The target site posed a problem of mixed chemistry: a binder had to accommodate acidic side chains, aromatic rings and exposed loop backbone on one surface. The target was a colicin D immunity protein domain-containing protein from Intrasporangiaceae, possibly a single domain of it. All structures and binding effects were computational predictions, with no experimental measurement behind them.

Target sequence: MQVYEEMVRDALSELADEDFQRQVWTSLTPSGQSSLEECWERLFDDSGLGAALDGPTEVFGEHPDQCLRELDAALRLVPATASADDVIASDEMGLVRGLAKSTLGHLPD

Starting binder sequence: SGLTRQERIEIRDQVRRIMRQIDFDEFLDEHPHMVDDIDALREYLRNRFGITNEALLERLTQVVRRNLERERAERERRRRQ

Predicted starting complex, target first:
């Protein structure tokens, strides 16, 4: 199996968690810092999920896989040049948090 | 060194495309030691996919190595069962 499911779940949890984002993504400390971009990279690249979703075989099932594709599309709409605080407050990030939470609820156990 | 968000998205899309071209099970059969030699893996990927963008190459190498490690660990688990 090419997908690291624990990494997928952890990244989705981070994307869904506004309090975590306000505490961690806004941090000025270089070490231990995370960001929207780093979380997004873990979700689709490091986990193998992105490549697997583009392949011919379902990863988590038709519905969860489609939710993940919609989440990836929603992430592309988040303002690219905005500060971490402005990203977190944006309507686009609000949609991402909702999709991430919903996607987590649809993943098979 | 400081990639824009758009550049990161473009690299991510290229990584995803290239990853679909790799059969990790077959890769481990053909190159069983490359997972332990990141410099050899990097040069293999550079030449195999004709990569000229160093940021892409670095990111791809990390992603491929993680996936090879996972595949090898899964093989070891199967052998012990």
């Amino acid at each position: 199996m090419q997908v690291y499911e624990e990494m997928v779940r952890d990244a989705l949890s981070e994307l869904a968690d506004e309090d975590f984002q306000r505490q961690v993504w806004t941090s000025l400390t270089p070490s231990g810092q995370s960001s929207l971009e780093e979380c997004w990279e873990r979700l689709f690249d490091d986990s193998g999920l992105g490549a697997a979703l583009d392949g011919p075989t379902e990863v988590f099932g038709e519905h969860p896989d489609q939710c993940l594709r919609e989440l990836d599309a929603a992430l592309r709409l988040v303002p690219a040049t905005a500060s971490a605080d402005d990203v977190i407050a944006s309507d686009e990030m609000g949609l991402v948090r909702g999709l991430a939470k919903s996607t987590l609820g649809h993943l098979p156990d | 060194s400081g990639l824009t968000r758009q550049e990161r998205i473009e690299i991510r899309d290229q990584v995803r495309r290239i990853m679909r071209q790799i059969d990790f099970d077959e890769f481990l059969d053909e190159h069983p030691h490359m997972v332990d030699d990141i410099d050899a893996l990097r040069e293999y990927l550079r030449n195999r996919f004709g990569i000229t963008n160093e940021a892409l190459l670095e990111r791809l190498t990390q992603v491929v190595r993680r996936n090879l490690e996972r595949e090898r660990a899964e093989r070891e688990r199967r052998r012990r069962q």

The binder, an 81-residue miniprotein, met the target through helices 1 and 4. Each substitution was made in the parent sequence, meaning the best design up to that point, and was carried forward only if it improved on it.

## Trial 1: I9L

The modelled interface after I9L was plausibly as stable as before. In binder helix 1, leucine lay against target W40 as isoleucine had, suggesting that either hydrophobic shape suited the ring, although binder R5 and R12 lost some packing.

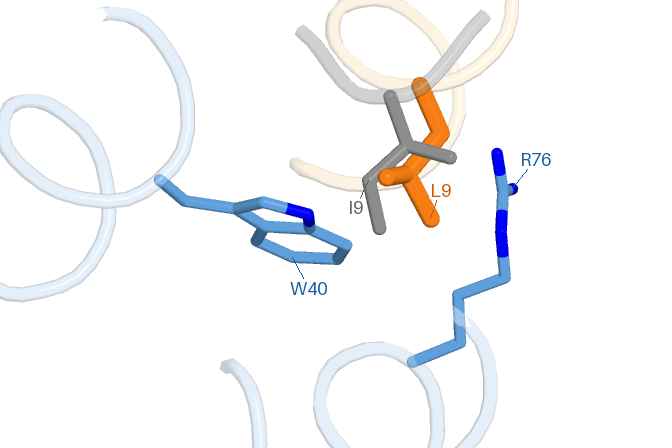
I9L beside target W40 and R76, with the old side chain gray, the new one orange and target residues blue. The close-ups each come from a single predicted structure, whose polar contacts are dashed; a bond that most other predictions lack is treated as absent in the text.

## Trial 2: R5Q

Variant R5Q was predicted to preserve affinity. Early in helix 1, arginine had formed a salt bridge with target E37 and hydrogen bonds to the backbone of target L75, V78 and P79. Glutamine bonded to the target backbone at R76 and V78, while binder R12 gained a salt bridge with target D45, possibly compensating.

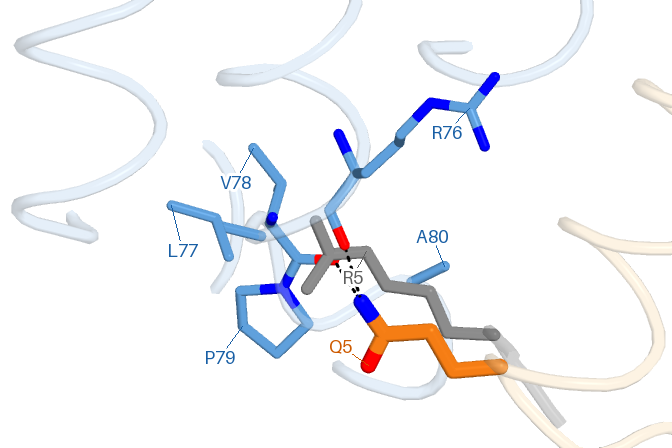
R5Q near target R76, V78 and A80, with the old binder superposed on the new pose.

## Trial 3: R12I

With R12I in place, computed binding about matched that of the parent sequence. This helix 1 arginine had contacted target W40, E41 and D45 and paired with D72, but lay near the positive target R76. Isoleucine kept the W40 and E41 contacts, and relief of repulsion may have offset the lost salt bridge.

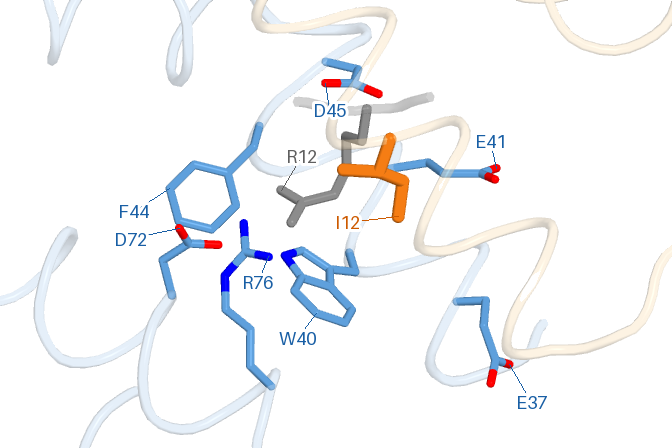
R12I among target W40, E41, D45, D72 and R76.

## Trial 4: R5P

R5P left the predicted interface about as stable as before. Proline, which cannot donate hydrogen bonds, retained only the contact with target A80. Binder R12 again gained a salt bridge with target D45, perhaps masking the loss.

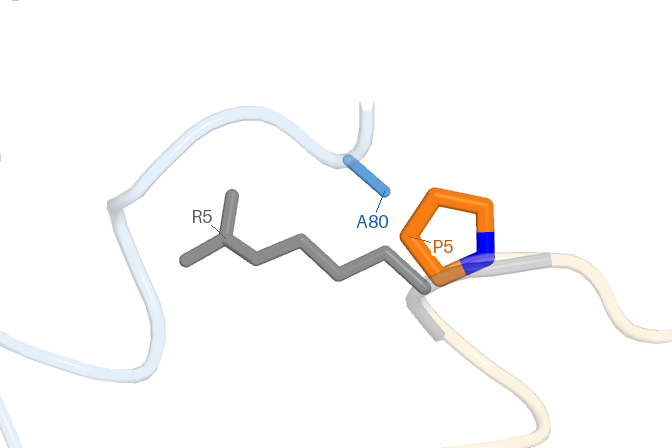
R5P beside target A80, with the old binder superposed on the new pose.

## Trial 5: V63H

Variant V63H was predicted to lower affinity sharply. Valine in helix 4 had rested against target D45. The variant could not be placed reliably on the target, so crowding by the larger, more polar histidine remained only a possible explanation.

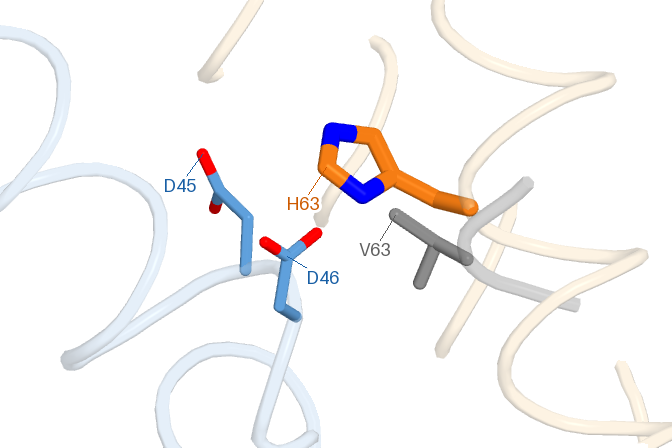
V63H near target D45 and D46.

## Trial 6: R20Q

With R20Q in place, expected binding was essentially unchanged. Like the helix 1 arginine it replaced, glutamine lay against target A51 and D54 and hydrogen-bonded to the D54 backbone. These contacts evidently needed no positive charge.

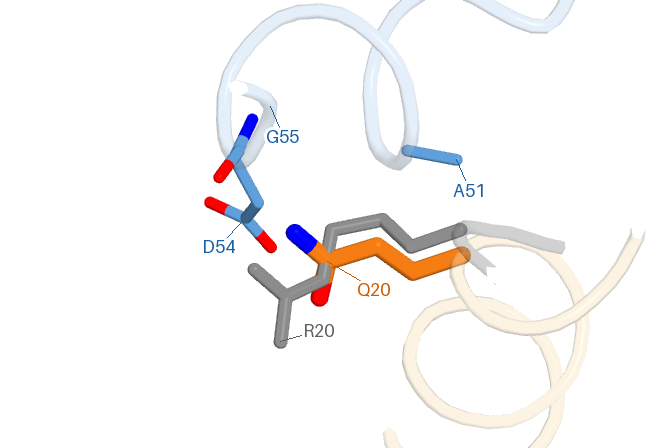
R20Q beside target A51, D54 and G55.

## Trial 7: R12K

The modelled interface after R12K was plausibly more stable, and the variant became the parent sequence. Lysine kept the contact with target W40, exchanged the salt bridge to target D72 for one to D45, and no longer approached target R76. Retaining an ion pair without the nearby like charge probably explained the gain.

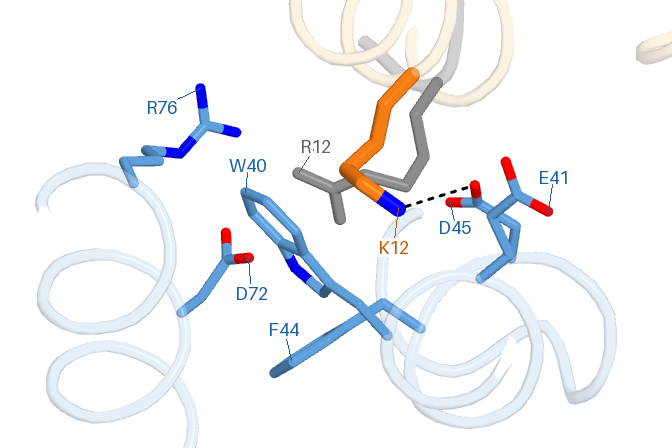
R12K among target W40, D45, D72 and R76.

## Trial 8: R59E

Variant R59E was predicted to lower affinity and was discarded. Arginine in helix 4 had contacted target E41 and formed a salt bridge with D46. Glutamate lost both interactions and brought negative charge near target E41 and D45, which probably repelled it.

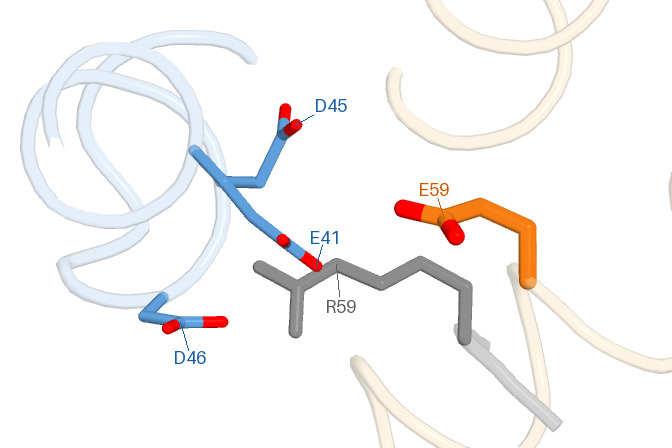
R59E facing target E41, D45 and D46.

## Trial 9: R70F

With R70F in place, predicted binding was stronger, and the substitution joined R12K in the parent sequence. This helix 4 arginine had contacted target Y4 and hydrogen-bonded to the backbone of target S47. Phenylalanine kept only the Y4 contact, suggesting that pairing aromatic rings outweighed the lost bond.

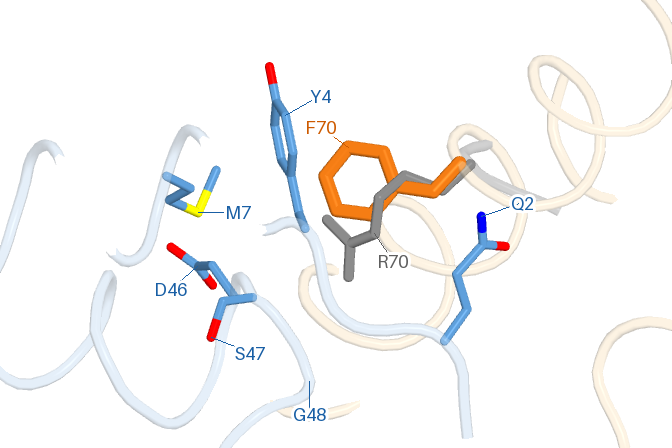
R70F near target Q2, Y4 and S47.

## Trial 10: K12W

K12W made the modelled interface far less stable. Tryptophan spread across target E37, W40, E41 and D45 and hydrogen-bonded to E41, but binder positions 12 and 16 both lost their salt bridges to D45. A bulky neutral ring apparently suited this acidic patch poorly despite its broader contact.

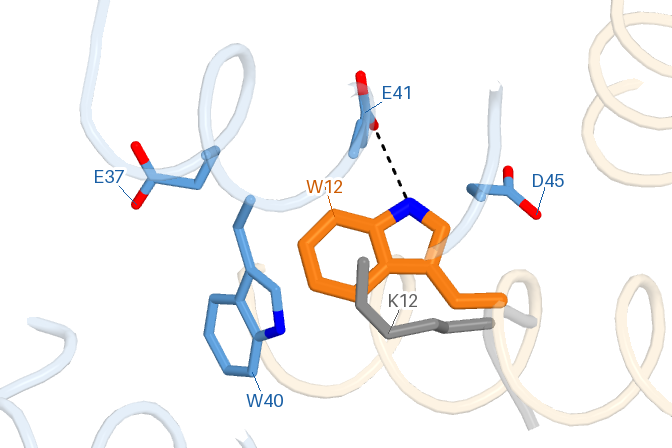
K12W among target E37, W40, E41 and D45.

## Trial 11: R16K

Variant R16K was computed to preserve affinity. Arginine in helix 1 had lain against target F44 and G50 and paired with D45 and D72. Lysine shifted to target G50, A51 and D54, pairing with D54, while binder R59 gained a bridge to target D45. The new pairs plausibly replaced the old, and both residues lay near target R76.

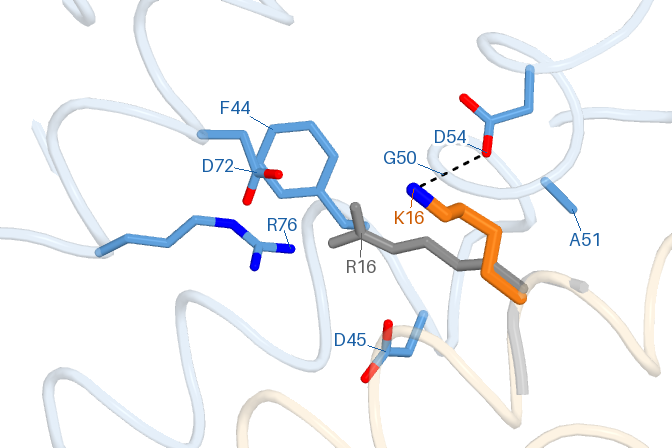
R16K among target F44, D45, G50, D54, D72 and R76.

## Trial 12: K12V

With K12V in place, predicted binding was much weaker than for the parent sequence. Valine only grazed target D45, losing the salt bridge and the W40 contact, and binder R59 lost its bridge to target D46. Unlike the isoleucine tolerated in place of arginine, valine seemed too short to reach W40.

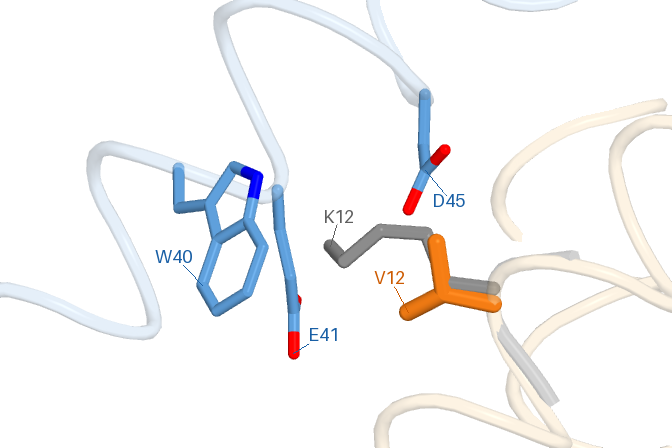
K12V near target W40, E41 and D45.

## Trial 13: I9V

The computed interface after I9V was plausibly as stable as before. Valine still reached target W40, as isoleucine and leucine had, so the exact aliphatic shape appeared to matter little here.

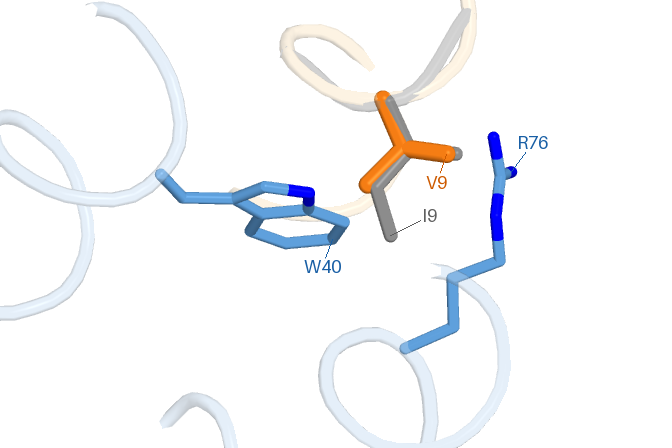
I9V beside target W40 and R76.

## Trial 14: R66N

Variant R66N was expected to preserve affinity. Arginine in helix 4 had rested against target D46, without a salt bridge in this parent sequence. Asparagine hydrogen-bonded to the same aspartate, apparently an even exchange.

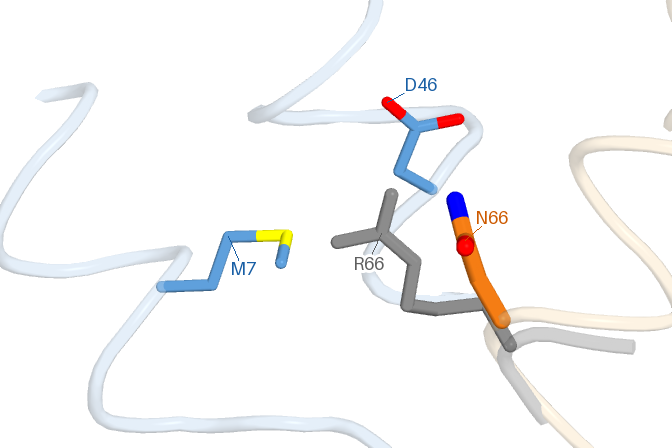
R66N near target M7 and D46.

## Trial 15: R5V

With R5V in place, modelled binding was weaker. Valine merely brushed target A80 and T81, giving up arginine's salt bridge to target E37 and backbone bonds to L75 and V78. Binder I9 also left target W40. Proline had shed those bonds harmlessly in an earlier parent sequence, so the contacts did not fully explain this result.

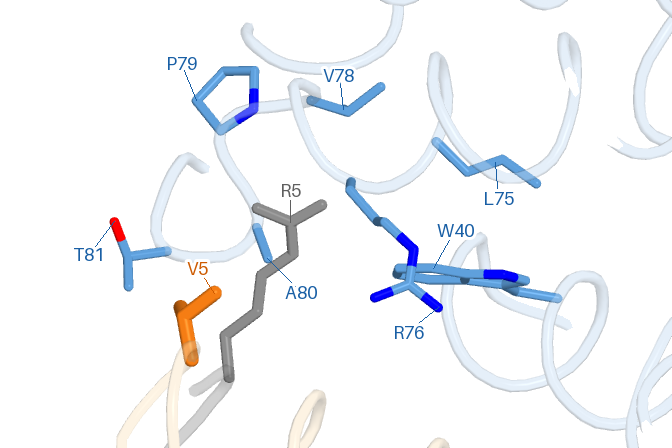
R5V near target L75, V78, A80 and T81.

## Trial 16: F70L

The predicted interface after F70L was plausibly less stable, so phenylalanine stayed. Leucine still touched target Y4, as arginine and phenylalanine had. The advantage of phenylalanine therefore seemed to come from its flat aromatic ring rather than hydrophobicity alone.

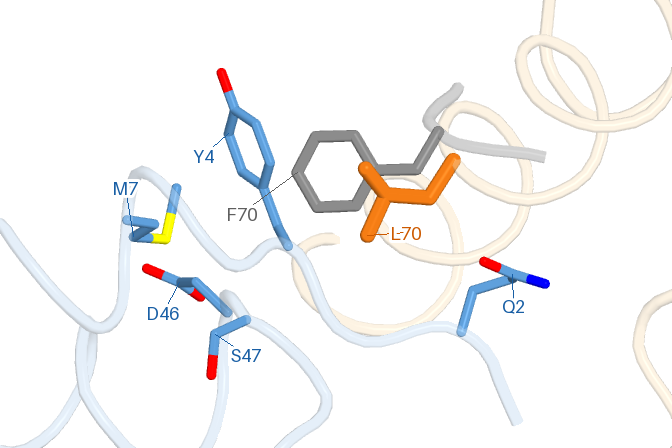
F70L near target Q2, Y4 and M7.

## Trial 17: E74D

Variant E74D was predicted to preserve affinity. Glutamate at this helix 4 position had made no persistent contact, and the shorter aspartate only skimmed target Q2, consistent with a peripheral role.

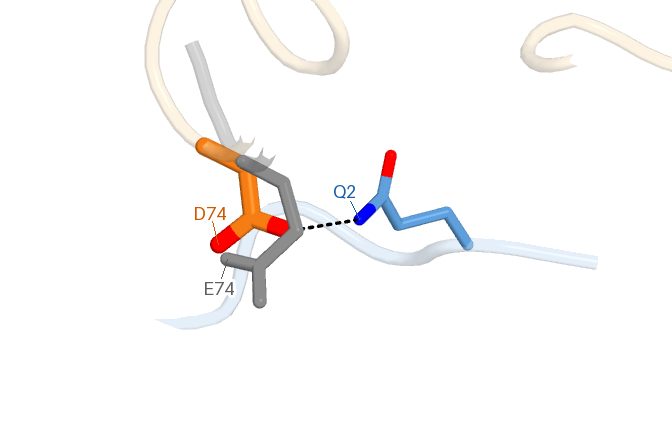
E74D near target Q2.

## Trial 18: E71Y

With E71Y in place, predicted binding was much stronger, and the variant became the parent sequence. Glutamate in helix 4 had scarcely reached target Q2, whereas tyrosine lay against it and hydrogen-bonded to its backbone. Anchoring the target's N-terminal loop probably outweighed the loss of packing between binder K12 and target D45.

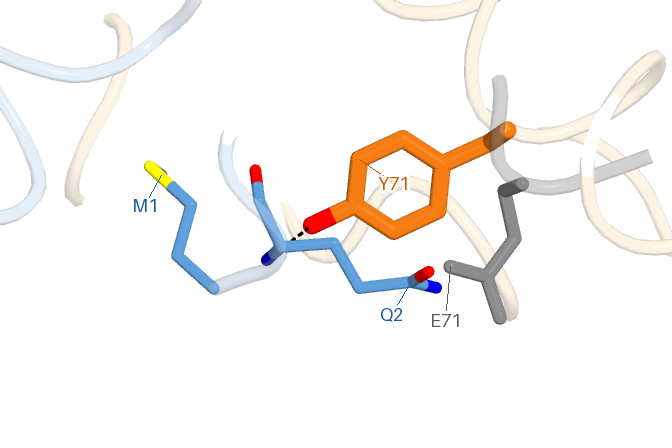
E71Y beside target M1 and Q2.

## Trial 19: R20G

R20G left the modelled interface about as stable as before. Glycine lost arginine's packing with target A51 and D54 and only brushed M1 and A51, while binder F24 gained contact with target M1. Together with R20Q, this suggested that the side chain was dispensable.

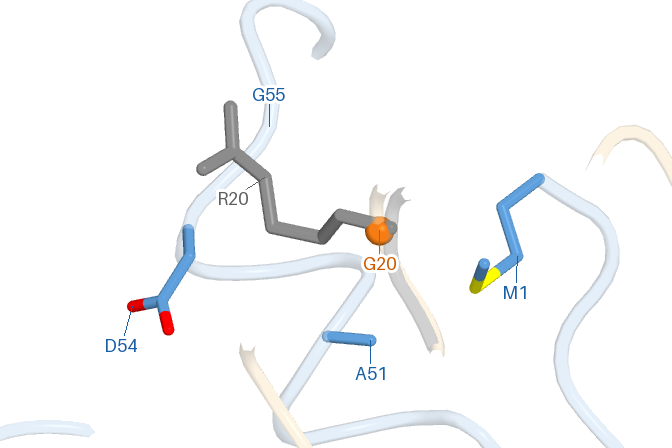
R20G near target M1, A51 and D54.

## Final design and site preferences

The best design carried R12K, R70F and E71Y. Its interface was modelled with confidence, and its predicted binding was far better than at the start.

Final binder sequence: SGLTRQERIEIKDQVRRIMRQIDFDEFLDEHPHMVDDIDALREYLRNRFGITNEALLERLTQVVRRNLEFYRAERERRRRQ

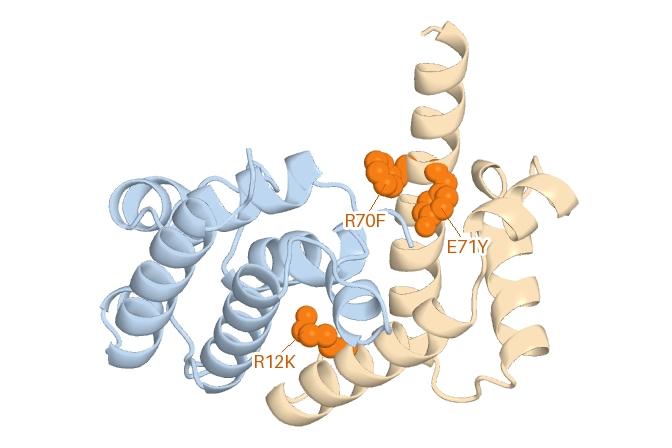
The final complex, with the target pale blue, the binder pale orange and the side chains changed by R12K, R70F and E71Y as orange spheres.

The predictions favored positive charge over the target's acidic patch: lysine at binder position 12, reaching target W40 and D45 while avoiding R76, and arginine at 59, facing target E41 and D46. Arginine or lysine served at binder position 16, and the small valine was preferred at 63. At the target's N-terminal loop they favored aromatic side chains, with phenylalanine at binder position 70 against Y4 and tyrosine at 71 bonding to the backbone of Q2.

Binder position 9 accepted each aliphatic residue tried against target W40, and positions 20, 66 and 74 tolerated the changes tested. Position 5 gave mixed results, with nothing surpassing arginine. The predictions disfavored tryptophan or valine at 12, glutamate at 59, histidine at 63, valine at 5 and leucine in place of phenylalanine at 70.